# A nanobody against a GldM C-terminal domain-containing protein

Our target was a gliding motility-associated protein GldM C-terminal domain-containing protein, from unclassified Bacteroidota.

Target sequence: MKKIFIILAVMLAGYLPELNAQESKAPASCKVYLNDKVISDVTIADALAWTELTPPTVQCDDGKIYKLETFQINYLTLKPFMNKDFGIGEGGFPILARDAIKNGNVGDTVILKEVTYTDEKGNKNTLPIISIKLK

Starting nanobody, numbered sequentially rather than by an antibody scheme: EVQLVESGGGTVQPGGSLRLSCEVSGTIISLLITGWDRQAPGKQRELVATIIDDDRIGYADSVKGRFAISRDKDKNTVYLEMNNLKPEDTAVYYCDVIPLYYGGPANGESWGQGTQVTVSS

Every structure and binding outcome you will meet here was computed, and none was measured.

## 1. Position 100

We began in the binder's CDR3, with leucine 100 to phenylalanine. Our model suggested that this hindered recognition of the target. Leu100 had only grazed the target's Ser131, yet the mutant could not be placed reliably. So light a contact does not explain the loss.

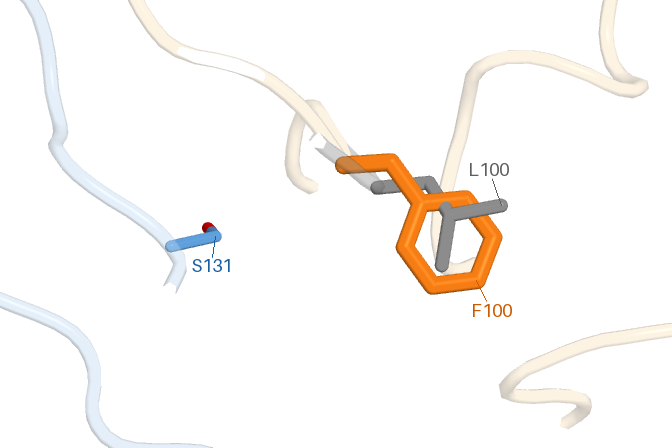
Leucine 100 to phenylalanine beside the target's Ser131, overlaid on the earlier pose, with the old side chain gray, the new one orange and target residues blue. Each close-up shows one of several predicted models, with close polar atoms joined by dashes; the text counts only contacts that most of the models share.

## 2. Position 52

In CDR2, isoleucine 52 to asparagine brought a predicted loss in complex formation. Ile52 had rested against the target's Leu76 and Leu78, whereas the mutant's pose was uncertain. A polar amide is presumably a poor partner for those greasy leucines.

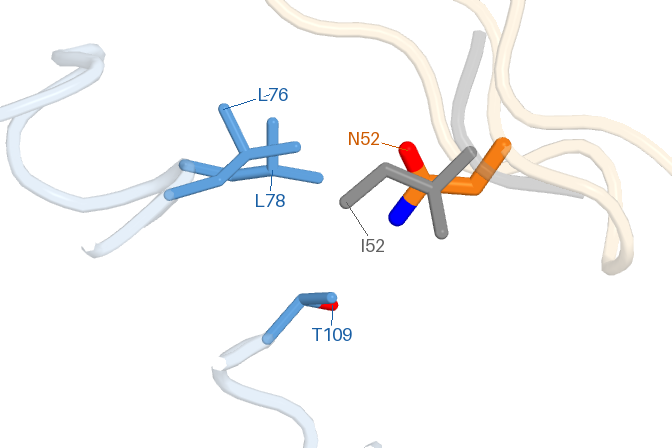
Isoleucine 52 to asparagine, overlaid on the earlier pose near the target's Leu76, Leu78 and Thr109.

## 3. Positions 58 and 99

With glycine 58 to glutamine and proline 99 to leucine together, predicted affinity went down. Gly58, in CDR2, had brushed the target's Leu78 and Phe81, while the backbone of Pro99, in CDR3, had hydrogen-bonded to its Ser131. No dependable pose emerged, and either substitution could have been responsible.

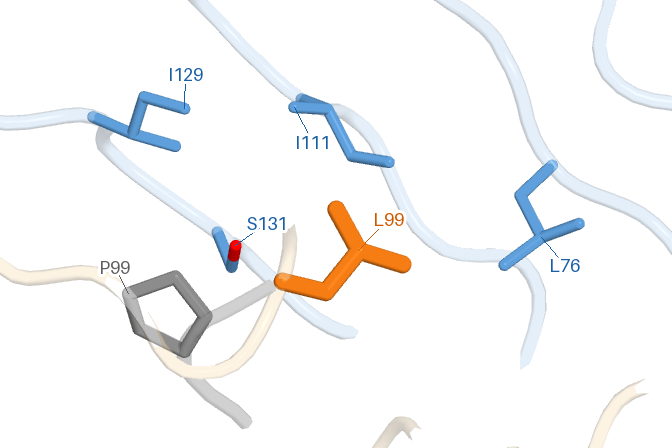
Proline 99 to leucine, overlaid on the earlier pose near the target's Leu76, Ile111, Ile129 and Ser131.

## 4. Position 99

Proline 99 to arginine, the model suggested, impaired recognition and left the pose unresolved. Now, why should a side chain matter when the bond to the target's Ser131 came from the backbone? Proline's ring restricts backbone rotation, so it may have held the loop ready for that bond.

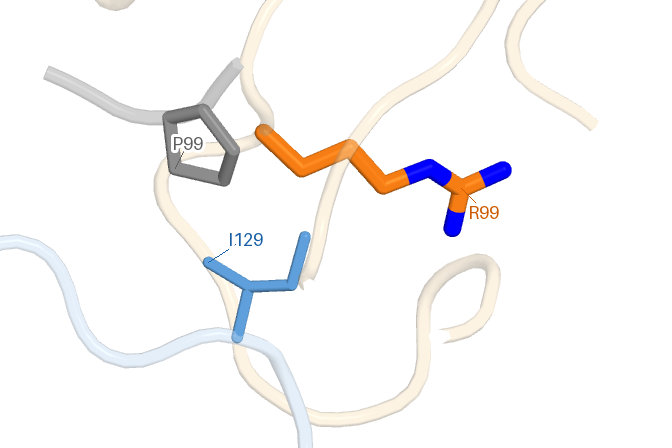
Proline 99 to arginine, overlaid on the earlier pose near the target's Ile129.

## 5. Position 58

For glycine 58 to leucine, the computed consequence for binding was a loss, with no clear placement. Glycine had sat close to the target's Leu78 and Phe81. Perhaps there was no room for a sizeable side chain, whether oily leucine or the earlier polar glutamine.

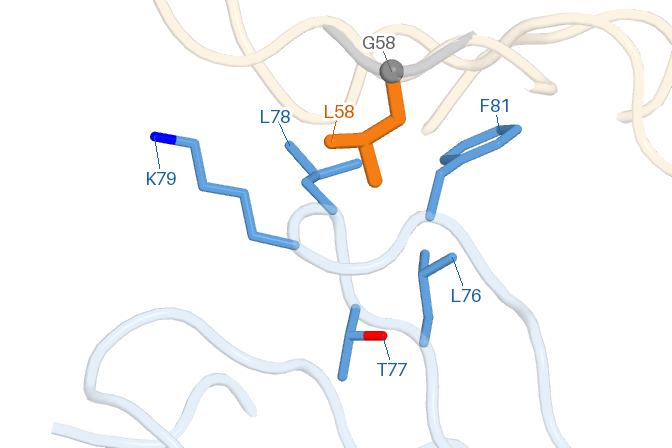
Glycine 58 to leucine, overlaid on the earlier pose near the target's Leu76, Leu78 and Phe81.

## 6. Positions 101 and 102

Under tyrosine 101 to proline and tyrosine 102 to arginine, both in CDR3, expected affinity fell. Tyr101 had merely skimmed the target's Ser131. Tyr102, however, had nestled against the target's Lys31, Val32, Val38, Ile39 and Ile130, hydrogen-bonding to the backbones of Val32 and Ser131. The mutant had no trustworthy pose. A charge would plausibly suit that largely nonpolar site badly, but proline could also have distorted the loop.

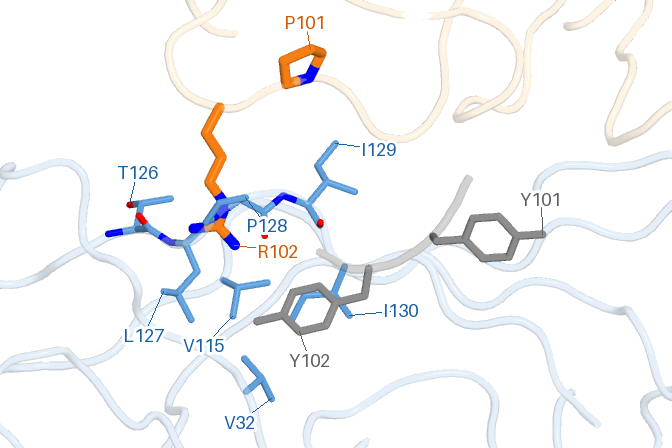
Tyrosine 101 to proline and tyrosine 102 to arginine, overlaid on the earlier pose near the target's Val32, Ile129 and Ile130.

## 7. Position 102

Our model indicated that tyrosine 102 to leucine weakened recognition, and the pose was again in doubt. Leucine kept the hydrophobic character but lacked the broad ring and the hydroxyl. It probably could not both fill the site and bond to the backbone of the target's Val32.

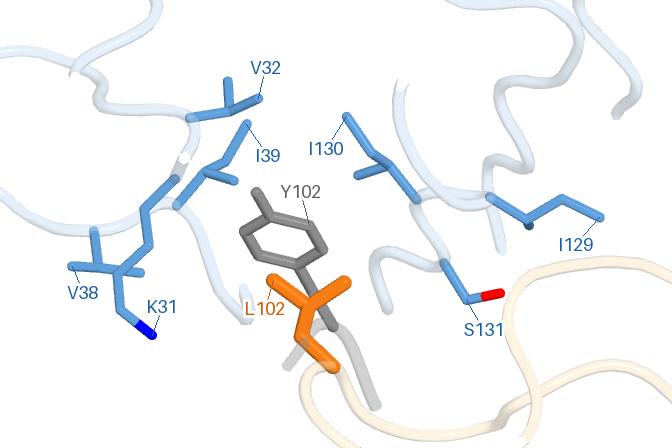
Tyrosine 102 to leucine, overlaid on the earlier pose near the target's Val32, Val38, Ile39 and Ile130.

## 8. Position 100

Leucine 100 to arginine was predicted to set complex formation back. As with phenylalanine, a faint contact with the target's Ser131 gave way to an uncertain pose, leaving the cause open. Our starting sequence remained the best design so far.

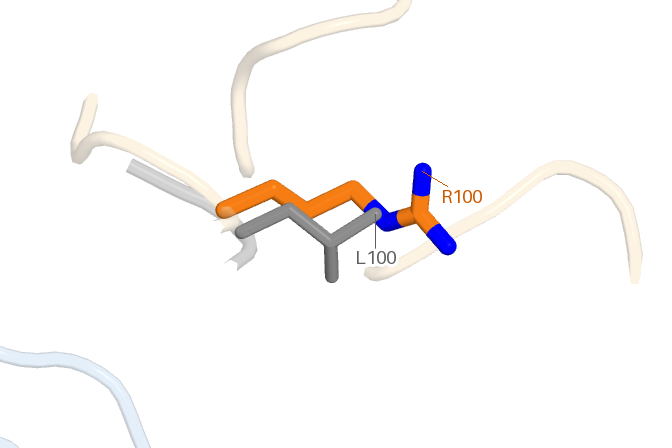
Leucine 100 to arginine, with no target residue near enough to draw.

## 9. Position 101

With tyrosine 101 to arginine, predicted affinity went up. Where tyrosine had only glanced off the target's Ser131, arginine formed a salt bridge with Asp41 in a target loop. That charge pairing apparently outweighed the binder's Tyr102 losing its packing against the target's Val32. We carried Arg101 forward.

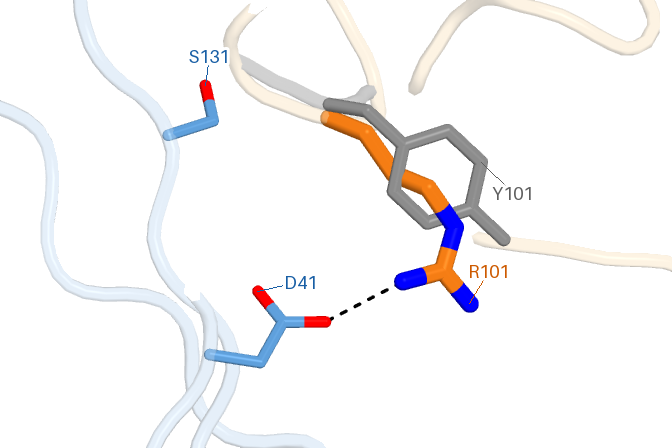
Tyrosine 101 to arginine, with the target's Asp41 and Ser131.

## 10. Positions 56 and 101

The model suggested that arginine 56 to lysine, combined with arginine 101 to aspartate, severely hindered recognition. In the best design so far, Arg56 of CDR2 lay against the target's Gly107, and Arg101 paired with its Asp41. The mutant could not be positioned with confidence. Aspartate would be expected to repel Asp41, although we could not separate its effect from the lysine's.

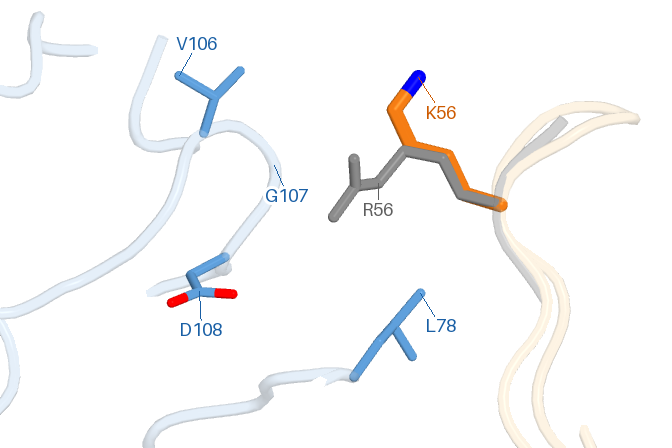
Arginine 56 to lysine, overlaid on the earlier pose near the target's Leu78, Gly107 and Asp108.

## 11. Position 100

Leucine 100 to asparagine, made on the Arg101 design, gave a large predicted loss in complex formation. No reliable pose was found, and leucine's marginal contact with the target's Ser131 again offered no explanation.

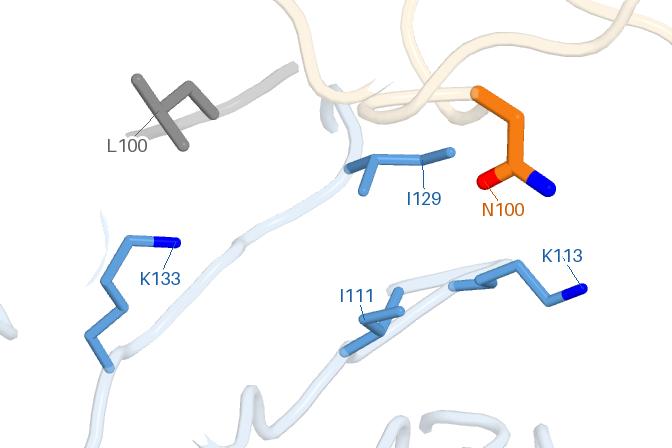
Leucine 100 to asparagine, overlaid on the earlier pose near the target's Ile111, Lys113, Ile129 and Lys133.

## 12. Position 108

Under glycine 108 to valine, in CDR3, computed affinity rose sharply. Both residues made only slight contact with the target's Ile129, but notice that the binder's Tyr102 regained its packing against the target's Val32. Branched valine is much less flexible than glycine, so it may have steadied the loop. Val108 joined Arg101 in the best design so far.

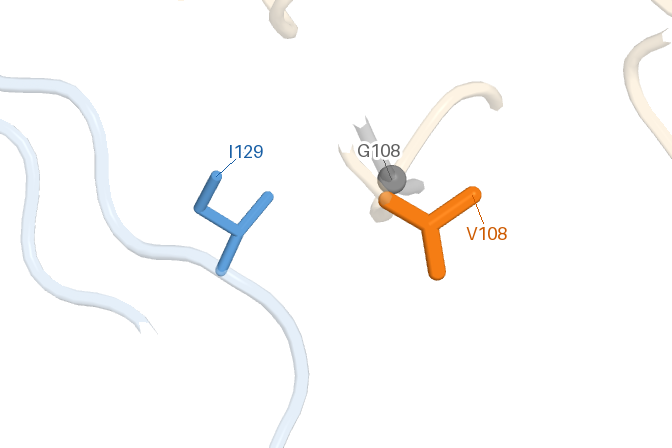
Glycine 108 to valine, beside the target's Ile129.

## 13. Positions 59 and 102

Our model suggested that tyrosine 59 to leucine with tyrosine 102 to glutamate greatly impaired recognition. Position 59, in CDR2, brushed the target's Phe81 before and after. Glu102, though, lost tyrosine's packing and hydrogen bonds, and merely grazed the target's Lys31 and Val38. The binder's Asn107 also lost its backbone bond to the target's Ile129, while Arg56 gained contact with the target's Lys133. The contacts pointed toward glutamate, a charged group ill-suited to a nonpolar site.

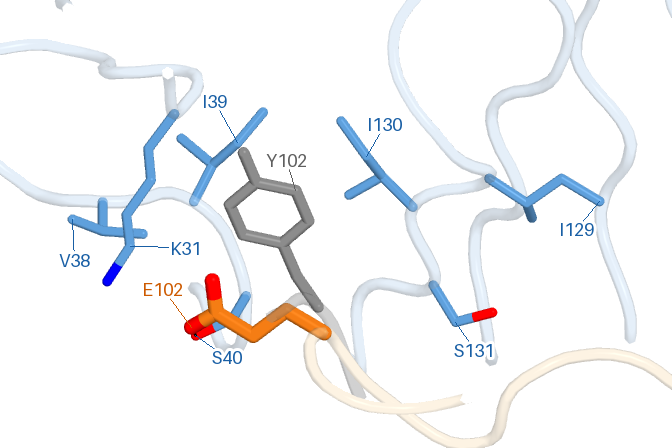
Tyrosine 102 to glutamate, with the target's Lys31, Val38, Ile39 and Ile130.

## 14. Positions 33 and 57

For isoleucine 33 to leucine with isoleucine 57 to valine, the predicted consequence for binding was a heavy loss. Ile33, in CDR1, had leaned on the target's Leu76, and Ile57, in CDR2, had just reached its Leu78. The mutant's placement was unclear. Both substitutions preserved hydrophobicity, so shape probably mattered, though we could not tell at which position.

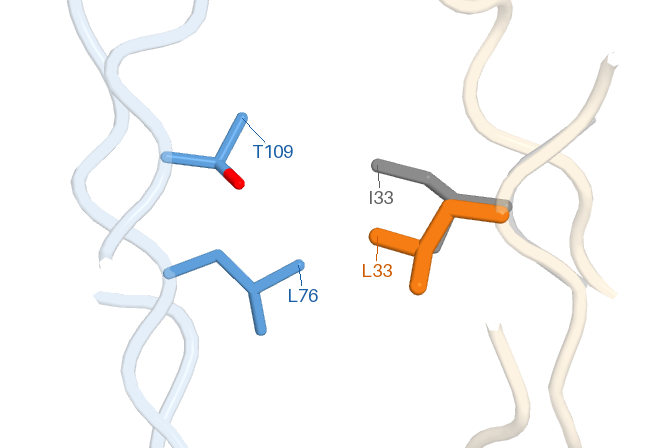
Isoleucine 33 to leucine, overlaid on the earlier pose near the target's Leu76 and Thr109.

## 15. Position 59

With tyrosine 59 to leucine alone, predicted affinity held about steady. Either side chain made only glancing contact with the target's Phe81. We kept tyrosine, but this mutant did implicate Glu102 as the main cause of the loss in mutant 13.

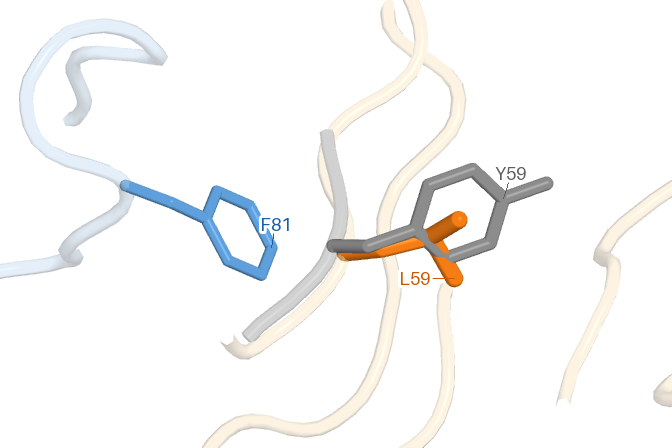
Tyrosine 59 to leucine, beside the target's Phe81.

## 16. Position 110

Serine 110 to valine, in CDR3, strongly hindered recognition according to our model. Neither residue stayed in touch with the target. Yet the binder's Ile33 and Tyr102 lost their packing on the target's Leu76 and Val32 respectively, while Arg56 gained contact with the target's Lys133. The effect seemed indirect, perhaps a shift in how the loops sat.

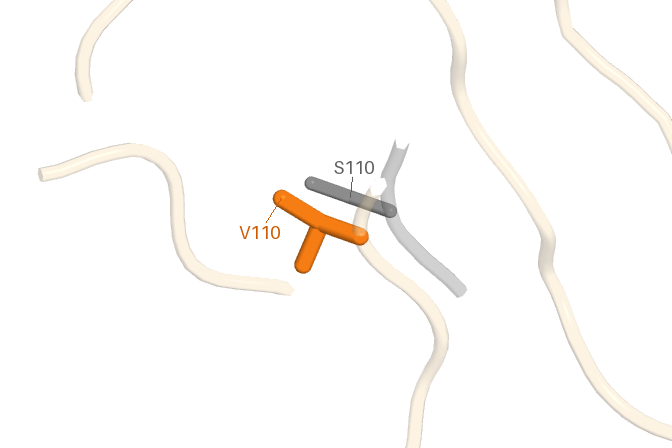
Serine 110 to valine, with no target residue near enough to draw.

## 17. Positions 28 and 100

Isoleucine 28 to aspartate with leucine 100 to asparagine brought a predicted gain in complex formation. Position 28, in CDR1, had no lasting target contact either way. Asn100 exchanged leucine's faint touch on the target's Ser131 for hydrogen bonds to its Lys133, through backbone and side chain.

Remember that asparagine had fared very poorly in mutant 11. This time Val108 and Asp28 were present, and either might have helped it reach Lys133, so neither new substitution could take sole credit. We kept both.

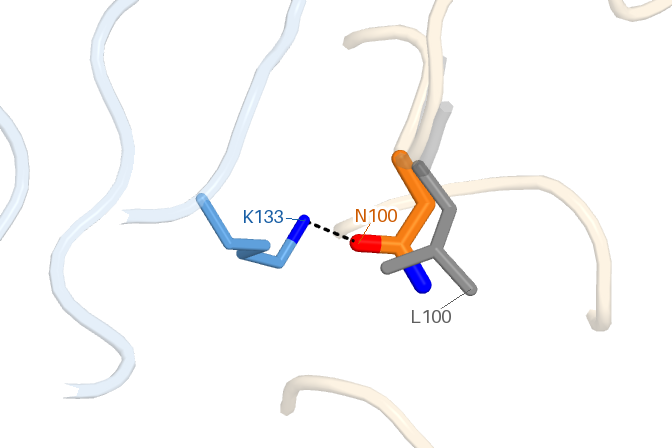
Leucine 100 to asparagine, beside the target's Lys133.

## What this target wants

That last mutant was the best overall, carrying Asp28, Asn100, Arg101 and Val108. Its predicted binding was far better than the start's, with a confidently modelled interface.

Final nanobody: EVQLVESGGGTVQPGGSLRLSCEVSGTDISLLITGWDRQAPGKQRELVATIIDDDRIGYADSVKGRFAISRDKDKNTVYLEMNNLKPEDTAVYYCDVIPNRYGGPANVESWGQGTQVTVSS

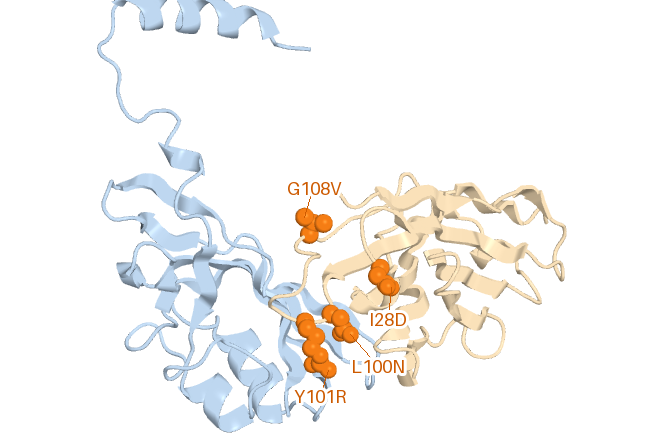
The whole final complex, with the target pale blue, the binder pale orange and side chains that differ from the start as orange spheres.

So, what should you take away? The predictions favored close-fitting, uncharged side chains against the target's Leu76, Leu78, Phe81 and Met82, supplied by the binder's Ile33, Leu47, Thr50 and Ile52. Beside them, they favored keeping Gly58 small.

In CDR3, they favored tyrosine at 102 over every alternative tried, for the target site formed by Val32, Val38, Ile39 and Ile130. Along the target's strands, the binder's Ile98 covered Ile111, and Pro99 and Tyr102 bonded through their backbones to Ser131. Valine at 108 and serine at 110 seemed to support this loop indirectly.

Around that core, the predictions favored complementary polar partners: the binder's Arg101 for the target's Asp41, Glu109 for its Lys113, Arg56 for its Gly107 backbone and, in the right sequence context, Asn100 for its Lys133. They argued against a polar amide at 52, added bulk at 58, replacing Pro99 or Tyr102, valine at 110, phenylalanine or arginine at 100, and probably a negative charge facing the target's Asp41.